# Side-chain changes in a minibinder for a Parcubacteria nucleotidyltransferase domain

The target was a polymerase beta nucleotidyltransferase domain-containing protein from the Parcubacteria group.

Target sequence: MDNMNILLSTDDIALRLKPLMERYGVQYAGVFGSQARGEAKPTSDIDLLVRFTATKSLLELVAIENAMSETVGRKVDLVTERSLHPYLKQNVLRDLKVVYDRS

Starting binder sequence: DEEDEEDEEDEEEKKGKKKLKLFKFLKRIAQKFLEKIEAIEEKPDENKEEAKKKLKKKAKKFEIAVTFMLDYQDELDYEDFLEIIKYIIPILEQ

Predicted complex (target, then binder):
Amino acid sequence: MDNMNILLSTDDIALRLKPLMERYGVQYAGVFGSQARGEAKPTSDIDLLVRFTATKSLLELVAIENAMSETVGRKVDLVTERSLHPYLKQNVLRDLKVVYDRS
Amino acid sequence: DEEDEEDEEDEEEKKGKKKLKLFKFLKRIAQKFLEKIEAIEEKPDENKEEAKKKLKKKAKKFEIAVTFMLDYQDELDYEDFLEIIKYIIPILEQ
């Protein structure tokens, strides 16, 4: 276990998460919040917006969130578009930095 | 125009933050459910599959309640939230 959180770039996050994105059927994902704004600290959670190719239950989503957190070594806070109020969704999308897009 | 559009945006922003808070709360409950499922999988006995099946039925009830809360949270008052939460909590305790 890393005793000091290392500030990961968005590219590092994308690289580490790519196998999980493919395994779990992610169509599209991006970071938002402090990570996307360049304001993240080494201990900051990673806010991740995910669109899946098929609807995930909340239990499945939390299991995926745990796997992602373990892989990057920081807490991933996974959010779906359905979980966002439309007004907040617009703000999230403006800040979004894409880390996965299967086209 | 002198009308203050900021008040309307503040109200929509508050609704969005409330919905996100509810989602994060429900994720914490889902995490506890997942931990119970994982604990059952570690047991090396023949009742493992019956216990999983029983817990999957509870998980389905939980997911129905979550969908309702997230889809209708703007229409629910405080008493409605408490009633739904009271429904969810016993699912975790069984």

All structures and effects on binding described here were computed, and none was measured.

## The patch around target L58 and V62

The first candidate, L34->W/F62->I, was disfavored by the calculation relative to the starting binder, which served as the template. On binder helix 1, tryptophan kept leucine's contacts with target V62 and A63 and reached N66. On helix 2, however, isoleucine lost touch with target L58, and binder E63 lost its hydrogen bonds to the target backbone, suggesting a loosened patch.

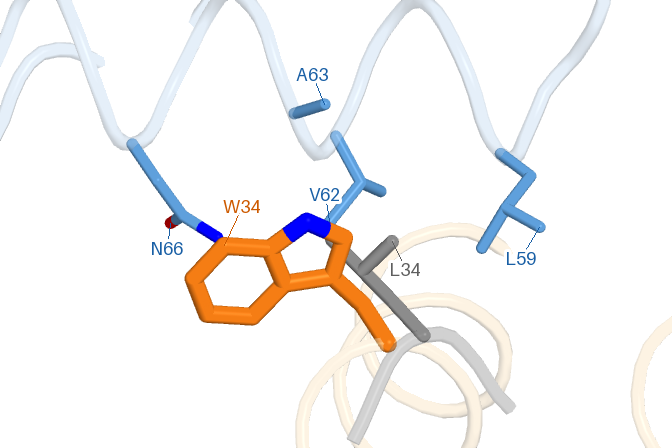
L34->W beside target L59, V62, A63 and N66, with the old side chain gray, the new one orange and target residues blue. Only one of the repeated predictions is pictured each time, with dashes for its possible hydrogen bonds; the description keeps to bonds found in a majority of the models.

Predicted affinity decreased sharply with F23->L/A30->L/A59->D/D71->E, and no reliable binding arrangement emerged. In the template, F23 lay against target L58, L61 and S83, A30 fitted among target L58, L59 and V62, and D71 paired with target R82. Shrinking one hydrophobic side chain while enlarging another may have spoiled the fit.

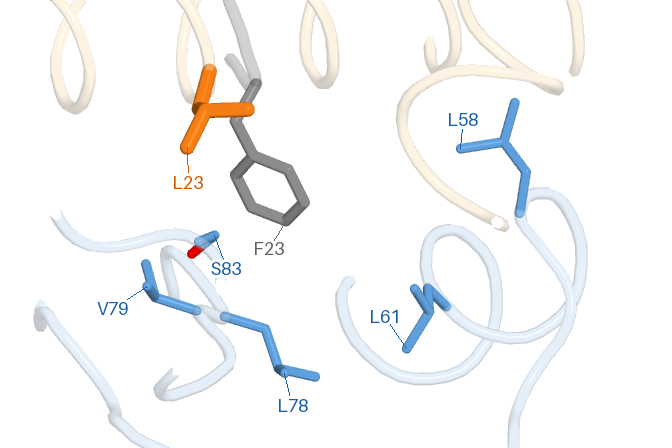
F23->L near target L58, L61, V79 and S83.

E9->F/L20->F/F23->L/D71->Y was expected to hurt severely, leaving the complex too uncertain to interpret. Binder E9 had touched target Y87, and L20 had rested on target V79 and L88. Like the previous candidate, this one replaced both the F23 ring and D71, but neither experience separated their effects.

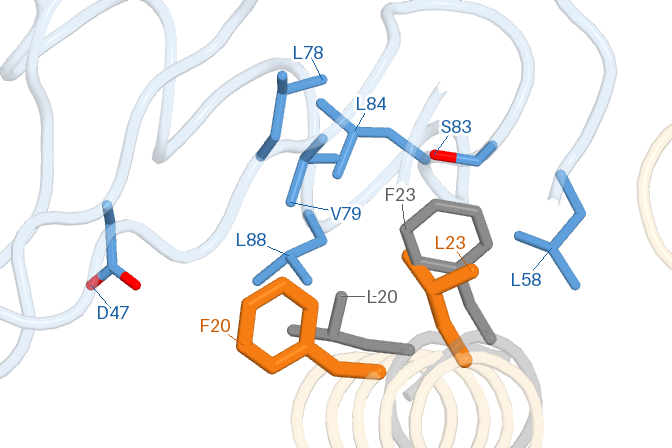
L20->F/F23->L near target L58, V79, L84 and L88.

A30->G/F33->Y made no appreciable difference to the prediction, and the template stayed. Glycine gave up most of alanine's hydrophobic contact, and tyrosine only grazed target L59, where phenylalanine had rested. A new hydrogen bond from binder E63 to target S57 may have compensated.

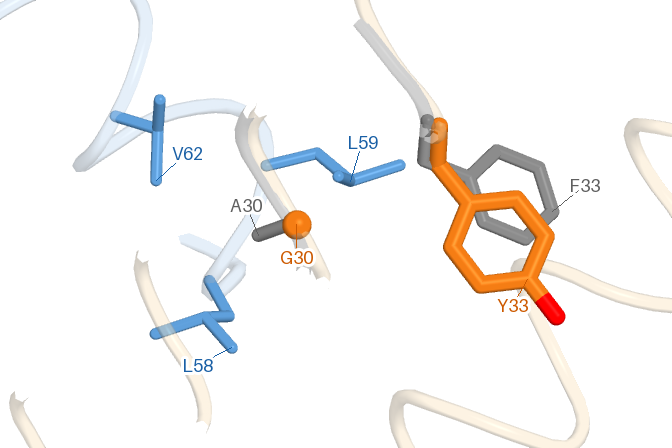
A30->G/F33->Y facing target L58, L59 and V62.

## Helix 1 along both target patches

E13->D/L20->M was predicted to destabilize the complex. The shorter aspartate still reached target Y87, while methionine kept target V79 but exchanged L88 for L84. Branched leucine may have suited this hydrophobic surface better than a flexible chain.

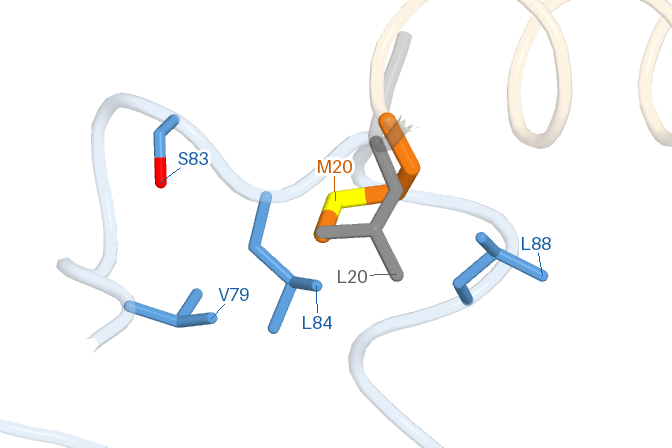
L20->M among target V79, L84 and L88.

The calculation also disfavored E12->A/L20->M/F62->Y/D71->N. Alanine could not keep glutamate's hydrogen bond to target H85, methionine held only target V79, and tyrosine drew away from target L58. Neutral asparagine reduced the salt bridge with target R82 to a hydrogen bond. Any of these losses could have contributed.

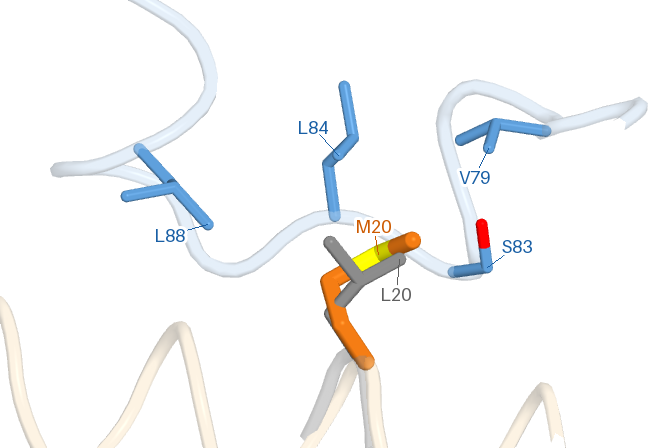
L20->M near target V79, S83, L84 and L88.

With K17->M/L34->I, predicted affinity held steady, and neither change was kept. Methionine settled against target L88, which lysine had only brushed. Isoleucine preserved the contacts with target V62 and A63, so an aliphatic residue of equal size seemed acceptable there.

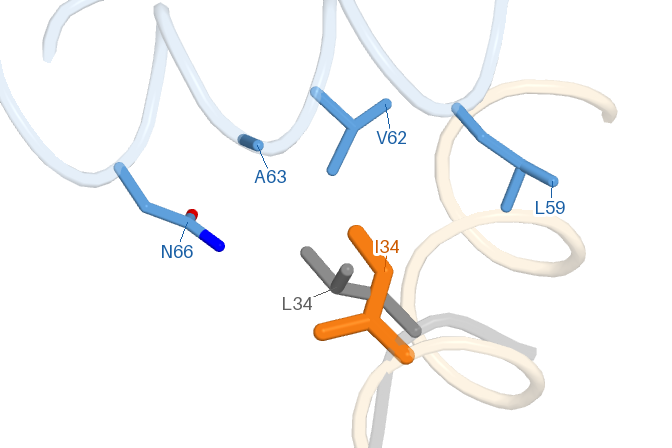
L34->I opposite target V62 and A63.

A30->S/Q31->L/E63->R/D74->N was strongly disfavored and gave no dependable complex. Serine brought a hydroxyl to a hydrophobic site, and leucine could not reproduce the hydrogen bond from Q31 to target N66. Arginine reversed the charge of binder E63, whose carboxylate had bonded to the backbone of target L58 and L59.

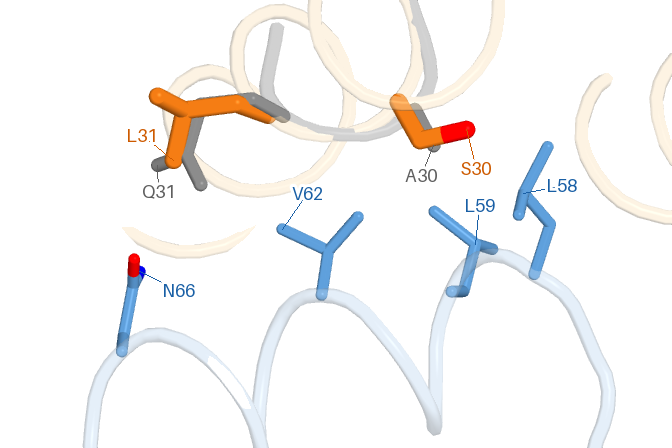
A30->S/Q31->L near target L58, L59, V62 and N66.

Predicted affinity decreased with E13->W/L20->V. Tryptophan met target L88 in place of Y87, while the shorter valine lost target V79 and scarcely reached L88. Binder K19 also lost its hydrogen bond to the backbone of target R82 and its contacts with S83 and L84, as though this stretch had shifted.

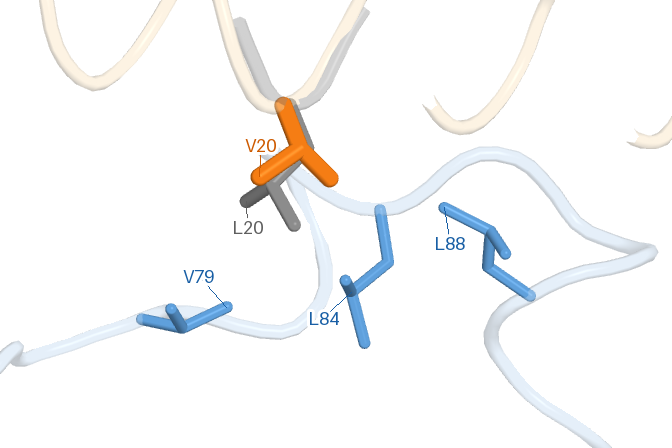
L20->V near target V79, L84 and L88.

## The acidic site and the surrounding rim

K27->M/L34->M/E63->D/T67->S was expected to hurt binding. K27 had formed salt bridges with target E65 and D77 and a hydrogen bond to the backbone of L78. Methionine added hydrophobic contact with target L58 and L61 but supplied none of those polar bonds, a plausible cost. Binder M34 also slid from target V62 and A63 to L59, and D63 lost the backbone bond to target L59.

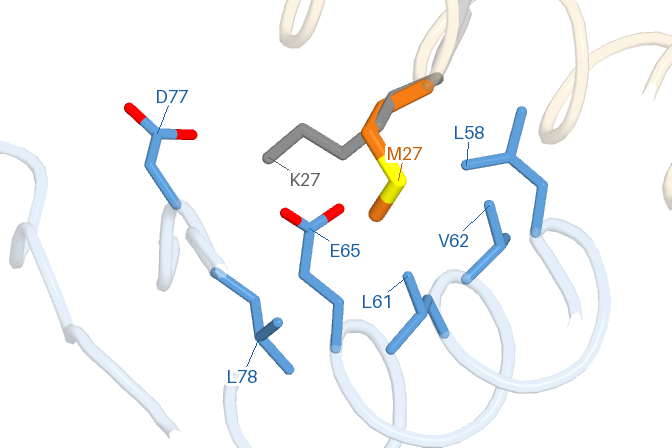
K27->M beside target L61, V62, E65 and D77.

A large destabilization was predicted for E9->I/K27->Q/A59->F/E63->Y, which could not be placed reliably on the target. Glutamine removed the positive charge between target E65 and D77. On helix 2, two bulky rings arrived near target L58 and L59, so crowding was another possible cause.

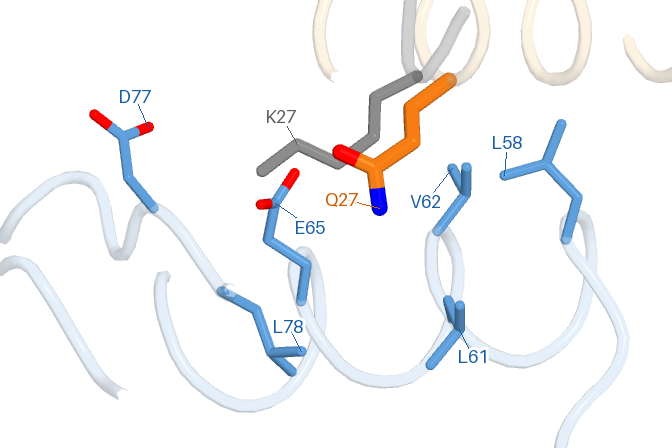
K27->Q near target E65, D77 and L78.

L26->F/Q31->Y was neutral in the calculation and was not retained. Phenylalanine, like leucine, stayed at the fringe of target L58. Tyrosine replaced the hydrogen bond to target N66 with bonds to E65 and the V62 backbone, while binder L34 lost target V62. Gains and losses apparently balanced.

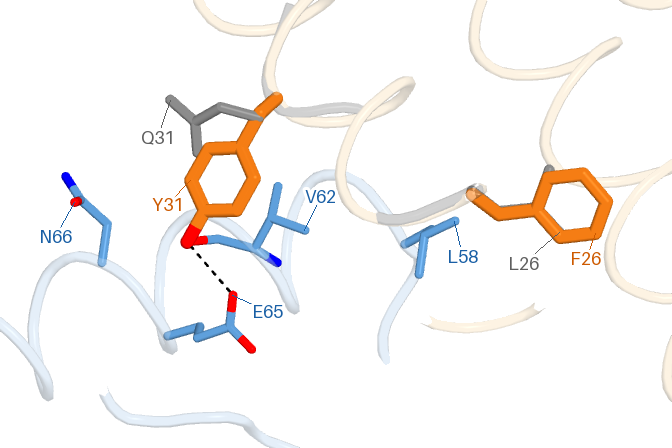
Q31->Y/L26->F near target L58, V62, E65 and N66.

G16->A/E38->K/T67->D/I84->P was predicted to stabilize the complex and became the template. Alanine, which also suits a helix better than glycine, nestled against target H85, Y87 and L88. D67 formed a salt bridge and a backbone hydrogen bond with target R82, which threonine had only skimmed, and binder L70 met target R82 and S83. Binder E63 traded its hold on target L58 for a bond to S57. K38 and P84 made no lasting target contact, so A16 and D67 were the likelier contributors, though neither was tested alone.

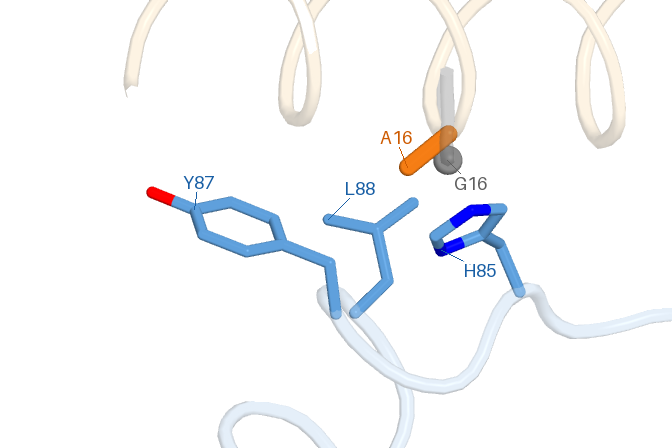
G16->A beside target H85, Y87 and L88.

Against this new template, E12->I/K27->D/L34->Q/E63->Q greatly decreased predicted affinity and yielded no credible arrangement. Aspartate put a negative charge where lysine had bridged target E65 and D77, probably causing repulsion. Q34 also placed a polar amide where leucine had covered target L59, V62 and A63.

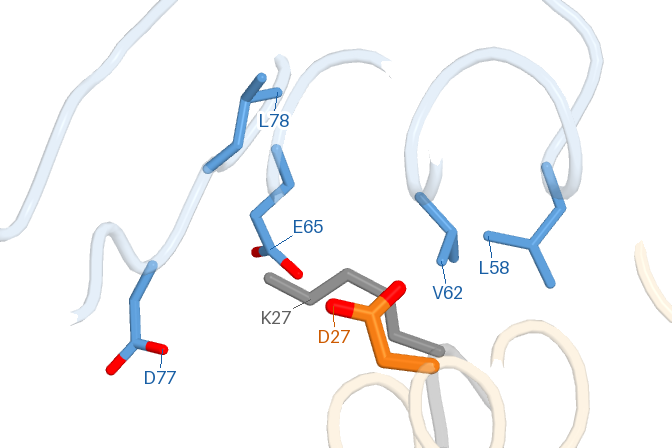
K27->D facing target E65 and D77.

K24->R/E63->W left the prediction essentially unchanged, so the template stood. Arginine kept the salt bridge to target D77 and added another to D47. Tryptophan lost glutamate's hydrogen bonds but still lay against target L59, while binder D67 picked up a bond to the target L58 backbone. In this setting, binder E63 was replaceable.

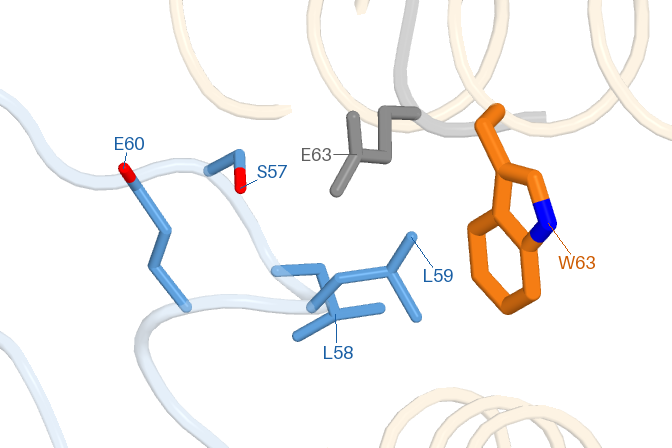
E63->W beside target S57, L58 and L59.

## The helix faces around target L58 and L59

A30->Y/Q31->Y was predicted to destabilize the complex severely, with no trustworthy structure resulting. Because Q31->Y had been tolerated in a candidate from the earlier template, suspicion fell on Y30. Its ring was probably too large for alanine's niche among target L58, L59 and V62.

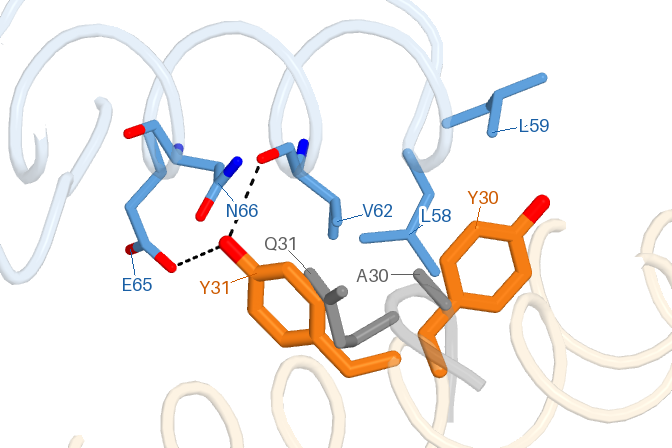
A30->Y/Q31->Y near target L58, L59, V62 and N66.

The calculation favored V66->A/Q73->S, and both changes entered the template. Alanine largely withdrew from target L58, and serine lost a marginal contact with target H85. Elsewhere, binder F62 gained target L59, E63 regained its bond to the target L58 backbone, and K15 met target H85, although binder E12, F23 and D67 lost some contact. Smaller side chains may have let helix 2 settle differently, but the contacts did not clearly explain the gain.

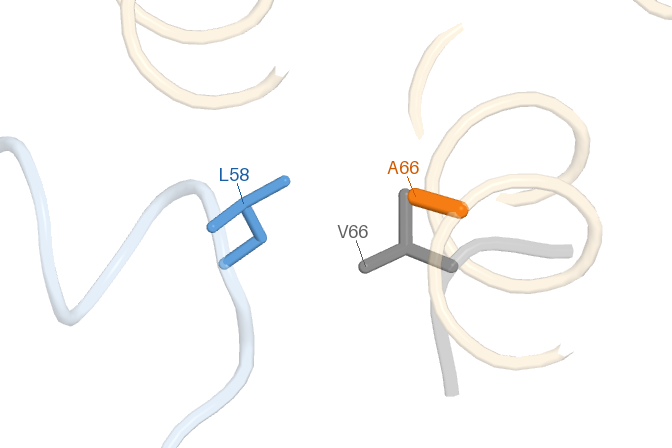
V66->A next to target L58.

K15->S/A30->M was expected to hurt. Serine no longer reached target H85. Methionine kept alanine's partners, yet binder F33 and A59 lost target L59, and F23 lost target V79. The longer side chain may have propped the surfaces apart.

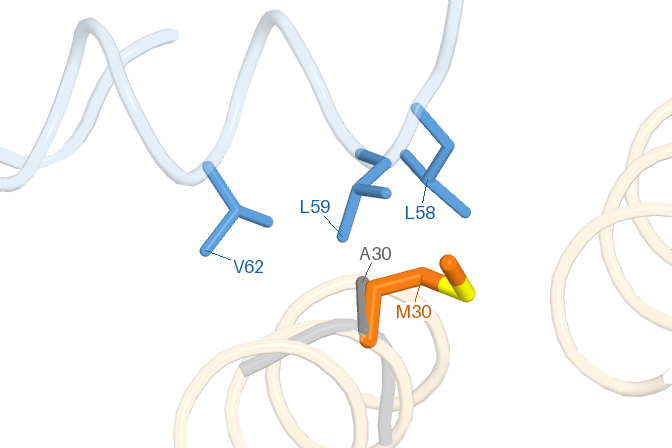
A30->M among target L58, L59 and V62.

F23->S/L34->Q/I37->T/D74->N brought a steep decrease in predicted affinity. Serine lost the ring's contact with target V79 and hardly reached S83. Glutamine bonded to the target L59 backbone but abandoned V62 and A63, and threonine lost a faint contact with L59. N74 touched target H85 without aspartate's hydrogen bond. The loss of hydrophobic coverage was the likeliest explanation.

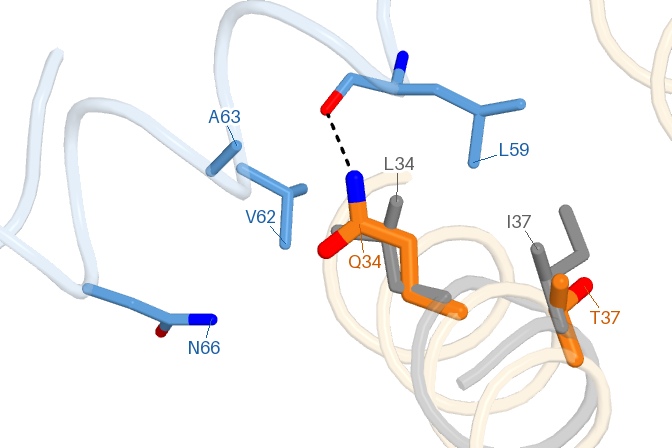
L34->Q/I37->T near target L59, V62 and A63.

## The final design

The best design carried G16->A/E38->K/V66->A/T67->D/Q73->S/I84->P. The calculation favored it strongly over the starting binder and modelled its interface with confidence.

Final binder sequence: DEEDEEDEEDEEEKKAKKKLKLFKFLKRIAQKFLEKIKAIEEKPDENKEEAKKKLKKKAKKFEIAADFMLDYSDELDYEDFLEPIKYIIPILEQ

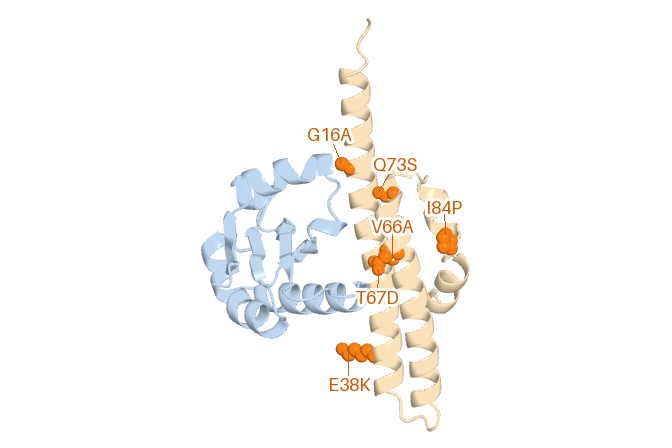
The final complex, with the target pale blue, the binder pale orange and side chains that differ from the start shown as orange spheres.

## What this target wants from a binder

The predictions favored hydrophobic cover for target L58, L59, V62 and A63, supplied by binder A30, F33, L34 and F62. Position 30 appeared to need a small side chain: glycine was tolerated, while every candidate with leucine, methionine, tyrosine or polar serine there was disfavored. Position 34 suited leucine or isoleucine, and position 66 suited alanine. Near target V79, the predictions supported keeping the F23 ring and L20, although L20 made no steady contact in the final model.

The acidic site at target E65 and D77 called for K27, supported by lysine or arginine at binder position 24. Around target R82, the best design combined aspartates at binder positions 67 and 71 with K19, and D71 provided the final salt bridge. Binder A16 fitted against target H85, Y87 and L88, with K15 and D74 also engaging H85. Binder E63 bonded to the target backbone at L58 and L59, though tryptophan was tolerated alongside R24.

Because changes came in groups, these preferences were inferences. Overall, the predictions argued against bulk at binder position 30, a neutral or acidic residue at 27, and polar replacements for F23 or L34.